Designing a minibinder against a Sesamum gag domain protein

The target is a retrotransposon gag domain-containing protein from Sesamum, possibly just one domain of it. The binder is a helical miniprotein of 87 residues.

Target sequence: MADELPANCRKPAVTEYDGTTDPQEHLSRFENATLLHRYMDEIKCRIFVTTFSGTAQQWFNQLPTGAIGSFQEFRSLFLCQFANSRIKKTRA

Starting binder: MKEFFESYSGRQLQIVLVEITIVLKKRVSSKYRTDVINADLDMLDAVMEGDIDEIVDLFERFVKKYGVDAEKVLRRAKKRAEKEMNS

Here is the predicted structure of the unmutated complex.
Amino acid sequence: MADELPANCRKPAVTEYDGTTDPQEHLSRFENATLLHRYMDEIKCRIFVTTFSGTAQQWFNQLPTGAIGSFQEFRSLFLCQFANSRIKKTRA
Amino acid sequence: MKEFFESYSGRQLQIVLVEITIVLKKRVSSKYRTDVINADLDMLDAVMEGDIDEIVDLFERFVKKYGVDAEKVLRRAKKRAEKEMNS
């Protein structure tokens, strides 16, 4: 049963986010998984996008170039988009 | 493989690892994408600690476990990262 992994390798695994589950829970898992080191915002945003699939990936692909200037801004956009996933976005 | 990772600075290596993840996601079955994500996070931690040997070990274990062509993944990720660094 011993896999030789240190105890610090037992942090919660990050799952894919496809737009159908609780976005706050996904964000919290991701932030916990990235707490060990202080990543540059550009990199952290890119890492976060690697967790996307389905509707979340489609949403990211539709964002205008340069729409995101920081991870804080990106998390706000993400939460806004998927906290209201049952309601179509009304921004024109 | 070690020479590939040693050729990049810490910032460049972070960009390269993100691109490796994007390439790996396309080359593994969708049921293993969680494993790709978490392997990338482990490799990024190793980058932040300057442990190139751990990066190589993690990458080699992953590609062997999932039967992915390591050279092809690194070649495609390098091309993707160069666009990012040069644009």

The target's site combines a loop from K11 to E16, a stretch around H37 and Y39, and a helix bearing I43, R46, I47 and T50. The binder meets it mainly with helices 2 and 3. All structures and binding outcomes here are computed, not measured. Each step alters the parent, meaning the best design so far.

Problem 1. Binder N38, on helix 3, rests against target A13 and hydrogen-bonds to the backbone of target V14. Does N38W compromise recognition of the target?

Solution. Yes, predicted recognition is severely compromised, and no reliable pose emerges. Tryptophan probably cannot reproduce the small amide's hydrogen bond so close to the loop.

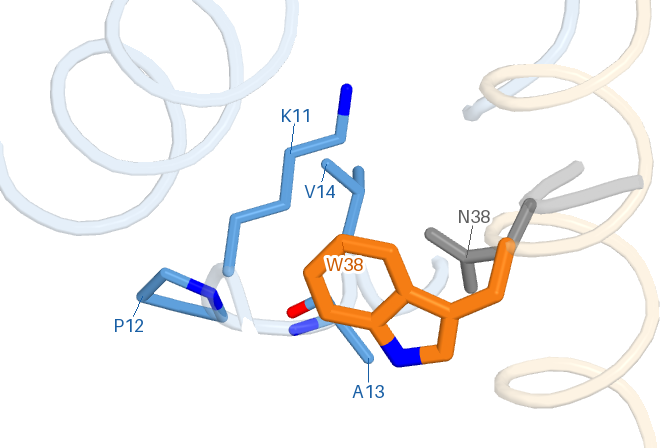
N38W overlaid on the parent's pose beside target A13 and V14, with the old side chain gray, the new one orange and target residues blue. Each close-up shows one of several predicted models, with close polar atoms joined by dashes; some don't hold up in repeat predictions, and the text doesn't count them.

Problem 2. N38F replaces the same hydrogen-bonding asparagine with a smaller aromatic. Does this variant bind more tightly or more loosely than the parent?

Solution. Much more loosely, the prediction says, again without a dependable pose. Phenylalanine's side chain cannot supply the hydrogen bond, so both results suggest a need for something compact and polar.

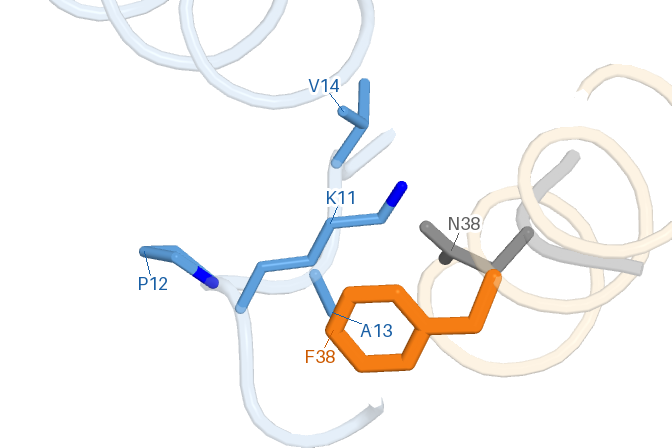
N38F overlaid on the parent's pose, beside target K11 through V14.

Problem 3. Binder V18, on helix 2, leans on target R46, while binder T34, on helix 3, grazes target V14 to E16. Do V18Q and T34S render the binder less effective?

Solution. Yes, it is predicted to be far less effective, and its placement is uncertain. Polar glutamine may suit the greasy face of the target helix poorly, though the substitutions are not tested apart.

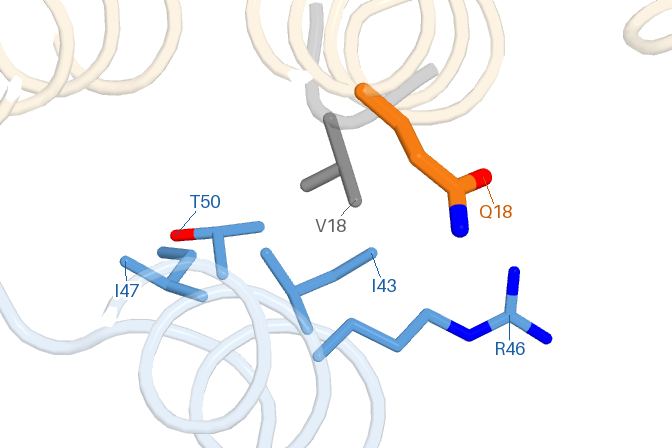
V18Q overlaid on the parent's pose, near target I43, R46 and I47.

Problem 4. Binder Q14, on helix 2, touches target I43, and binder L44, on helix 3, sits against target Y39 and I47. What do Q14S and L44F do to binding?

Solution. They greatly impair predicted binding, leaving no trustworthy pose. Serine may fall short of its neighbour, or phenylalanine may crowd a space that fits leucine.

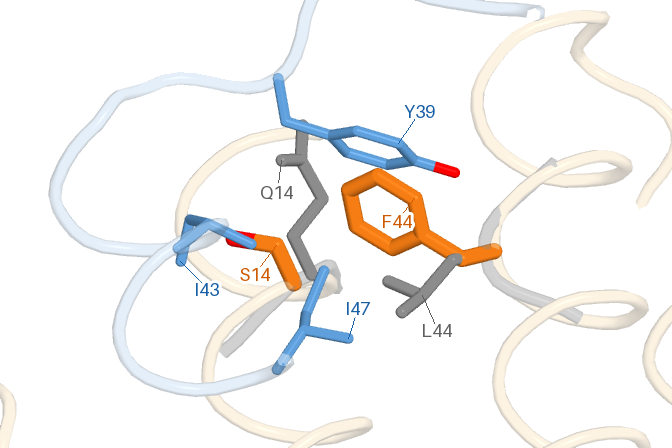
L44F and Q14S overlaid on the parent's pose, with target Y39, I43 and I47.

Problem 5. On binder helix 3, R33 forms a salt bridge with target E16, while D45 pairs with target K11, touches H37 and hydrogen-bonds to Y39. Do R33K and D45R damage the interface?

Solution. Yes, binding is expected to suffer, and the pose is unresolved. R33K keeps its charge, whereas D45R puts a positive group near target K11, making it the likelier, though unproven, cause.

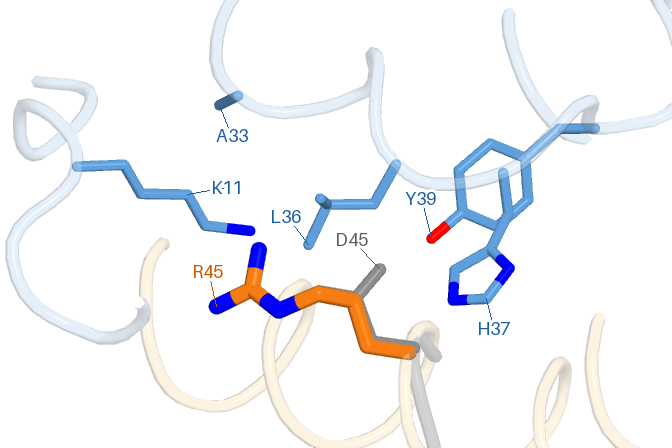
D45R overlaid on the parent's pose, near target K11, H37 and Y39.

Problem 6. Binder K31, on helix 3, has no lasting contact with the target. Does K31A compromise recognition?

Solution. Yes, modelled recognition is badly compromised, and the binder cannot be placed with confidence. The contacts do not explain why.

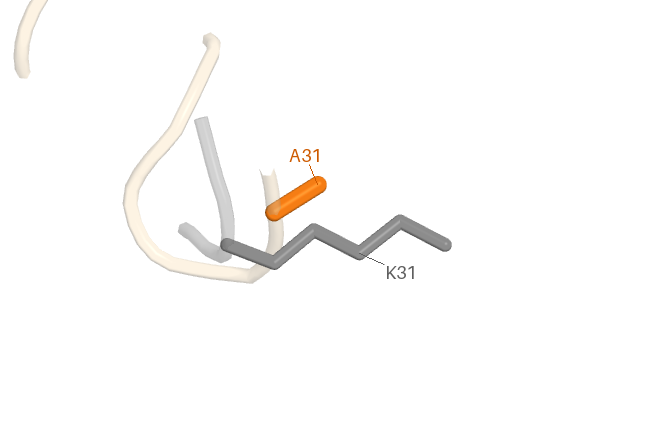
K31A overlaid on the parent's pose, with no target residue close enough to draw.

Problem 7. On binder helix 3, D40 skims target I47, D42 skims target K11, and E49 lies against target H37. Does the variant with D40K, D42E and E49R bind more tightly or more loosely?

Solution. Far more loosely in the prediction, with no settled pose. Two charge reversals make this helix much more positive, which might repel target K11, but no single substitution can be blamed.

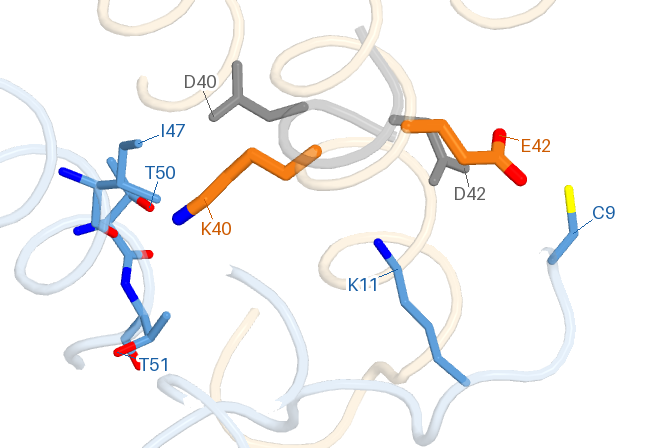
D40K and D42E overlaid on the parent's pose, near target K11, I47 and T51.

Problem 8. Binder T21, on helix 2, presses against target T50. Does T21A render the binder less effective?

Solution. No, it is predicted to be more effective, and T21A is carried forward. A21 makes no steady contact, but binder V18 now reaches target I47, while binder R33 loses its salt bridge with target E16. The smaller, helix-friendly alanine may let helix 2 settle more snugly.

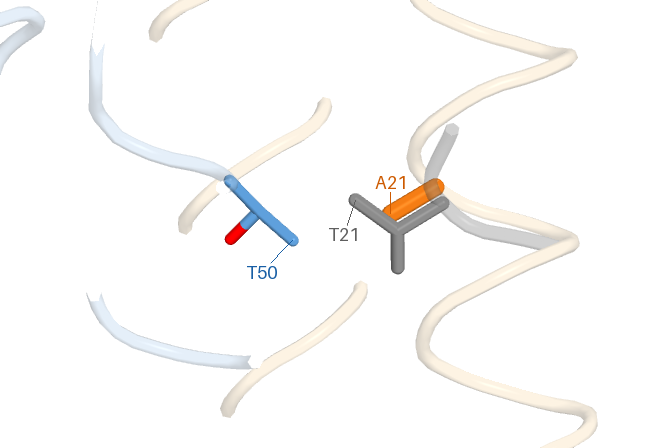
T21A beside target T50.

Problem 9. Binder V18 now touches target R46 and I47, and binder E84, on helix 5, forms a salt bridge with that same arginine. What do V18E and E84Y do to binding?

Solution. They strongly impair computed binding. E18 lies against target I43, R46 and I47, and Y84 touches R46 without pairing charges. Binder R33 regains its bridge to target E16, while binder R11 loses one to target E42. A carboxylate among isoleucines is probably costly, as may be the loss of the E84 bridge.

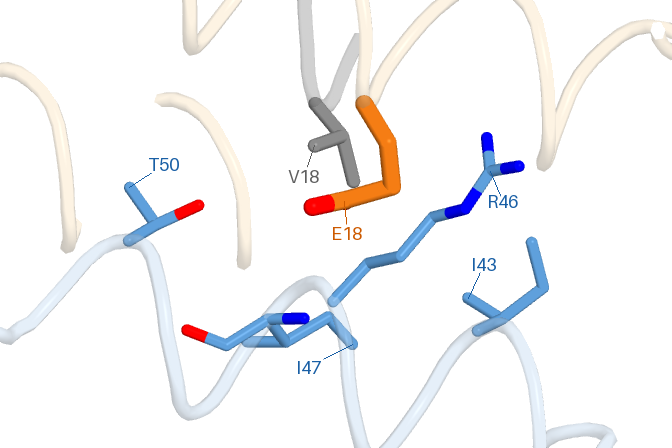
V18E among target I43, R46, I47 and T50.

Problem 10. Binder L44 nestles against target Y39 and I47, while binder D45 pairs with target K11 and touches H37. Do L44K and D45G damage the interface?

Solution. Yes, predicted binding suffers greatly, and no reliable pose remains. Lysine brings charge to a hydrophobic patch, and glycine removes a side chain and can loosen a helix; either could be responsible.

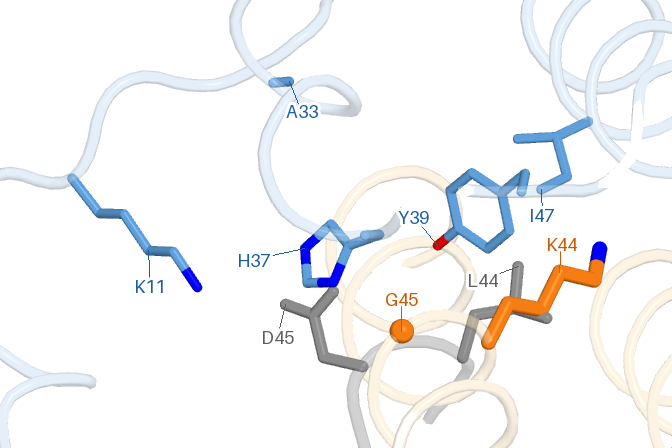
L44K and D45G with target K11, H37, Y39 and I47.

Problem 11. Binder L41, on helix 3, rests on target V14. Does L41V compromise recognition?

Solution. Yes, predicted recognition falls sharply. V41 loses that contact and only brushes target K11, A33, Y39 and I47. Hydrophobicity alone seems insufficient: valine is shorter than leucine and also less comfortable in a helix.

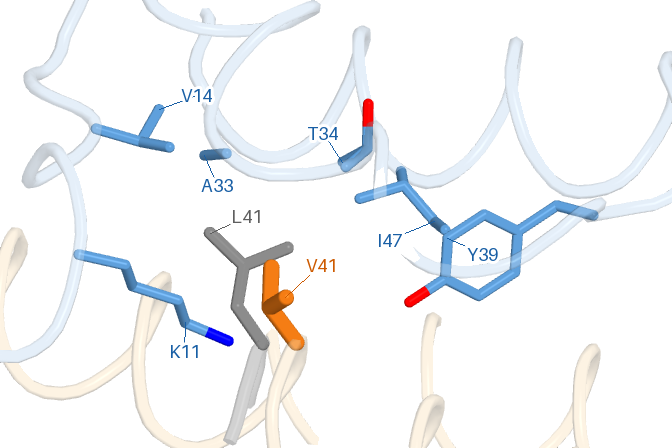
L41V with target K11, V14, A33, Y39 and I47.

Problem 12. Binder G10, on helix 2, has no steady target contact; on helix 3, S30 grazes target E16 and E49 leans on target H37. Does the variant with G10S, S30K and E49D bind more tightly or more loosely?

Solution. More tightly, by prediction, and all three join the parent. D49 hydrogen-bonds to H37, S10 still lacks a steady contact, and K30 only grazes E16. Binder A21 now touches target T50 and binder K25 gains a salt bridge with E16, although binder D45 loses its bridge to target K11. The new polar contacts or the replacement of a helical glycine may help, but the credit cannot be divided.

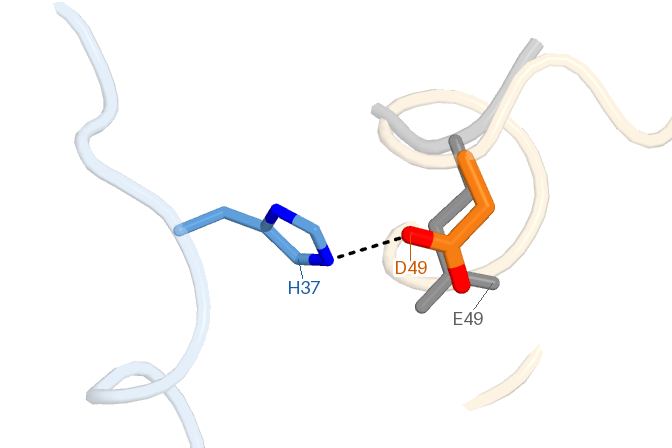
E49D beside target H37.

Problem 13. Binder V18 contacts target R46 and I47, whereas binder K78, on helix 5, has no regular partner on the target. Do V18I and K78G render the binder less effective?

Solution. No, it is modelled as more effective, and both are kept. I18 holds the earlier contacts and adds target I43, and binder D45 pairs again with target K11. Isoleucine's extra carbon plausibly fills out this hydrophobic patch, consistent with the poor showing of the glutamine and glutamate variants, though K78G may contribute.

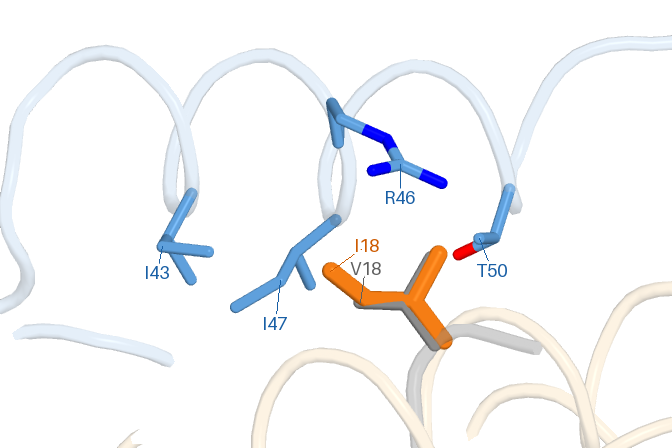
V18I among target I43, R46, I47 and T50.

Problem 14. Binder K25, on helix 2, hydrogen-bonds to the backbone of target T50 and F52. What does K25Y do to binding?

Solution. It severely impairs predicted binding, and the pose becomes uncertain. Lysine's flexible chain and ammonium tip can serve several backbone carbonyls at once, which a rigid tyrosine probably cannot.

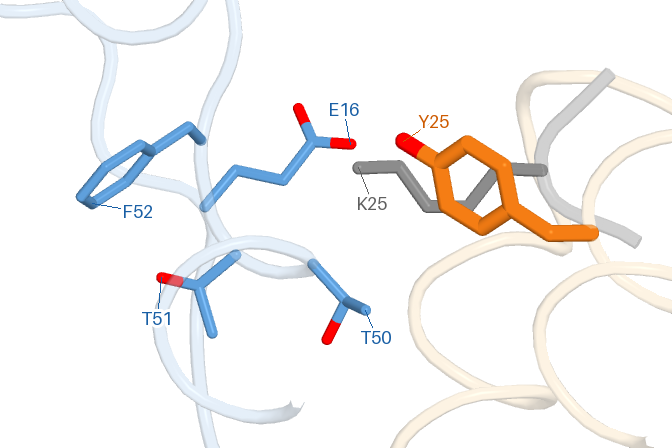
K25Y with target E16, T50, T51 and F52.

Problem 15. Binder R33 lies against target E16, without a salt bridge in this parent. Does R33H damage the interface?

Solution. No, binding is expected to hold about level, and the parent keeps R33. H33 touches and hydrogen-bonds to E16, while binder I15 loses contact with target I43. Histidine seems an adequate partner for this glutamate.

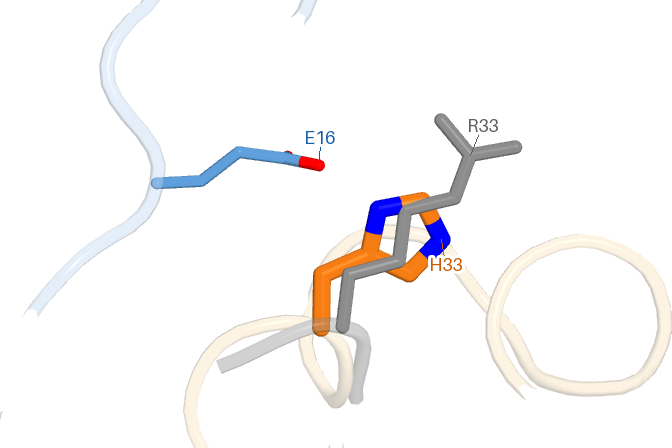
R33H beside target E16.

Problem 16. Binder T34 rests on target T15, and binder K79, on helix 5, makes no persistent target contact. Do T34D and K79E compromise recognition?

Solution. No, predicted recognition is essentially unaffected, and neither is adopted. D34 touches target P12 and T15 and hydrogen-bonds to the backbone of target E16, but sits near that residue's negative charge. Binder D45 also loses its bridge to target K11, so gains and losses may cancel.

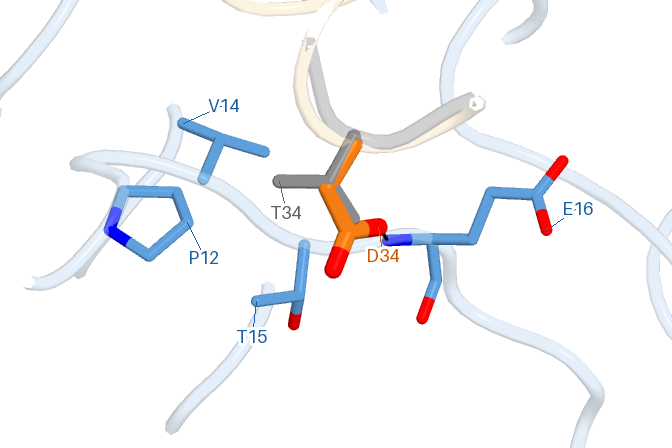
T34D with target P12, V14, T15 and E16.

The best design comes from step 13 and carries G10S, V18I, T21A, S30K, E49D and K78G. It is predicted to bind far better than the start, with a confidently modelled interface.

Final binder: MKEFFESYSSRQLQIVLIEIAIVLKKRVSKKYRTDVINADLDMLDAVMDGDIDEIVDLFERFVKKYGVDAEKVLRRAGKRAEKEMNS

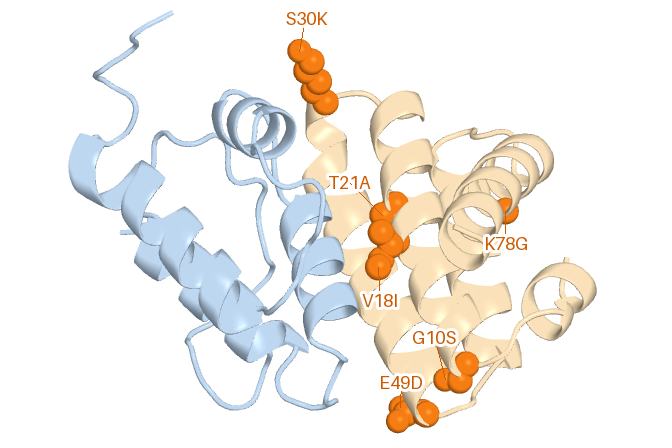
The final complex, with the target pale blue, the binder pale orange and side chains that differ from the start as orange spheres.

The predictions favor a hydrophobic centre of well-fitted side chains: binder I18 against target I43, R46 and I47, binder L41 reaching target V14, and binder L44 on target I47, with a small alanine at binder position 21 facing target T50. Binder I37 and M48 extend this surface but are untested.

Around that centre, they favor polar groups that meet the target's backbone: a compact amide at binder position 38 for V14, and lysine at binder position 25 for T50 and F52. The binder's acids complete the rim, with E19 and E84 by target R46, D45 by target K11 and D49 near target H37. Binder positions 33 and 34 appear to accept some other polar residues.

The single changes to avoid in the binder are aromatics at 38, tyrosine at 25, valine at 41 and, for unexplained reasons, alanine at 31. Combined substitutions argue less directly against polar residues at 18, extra bulk or charge at 44, and turning the acids of helix 3 positive.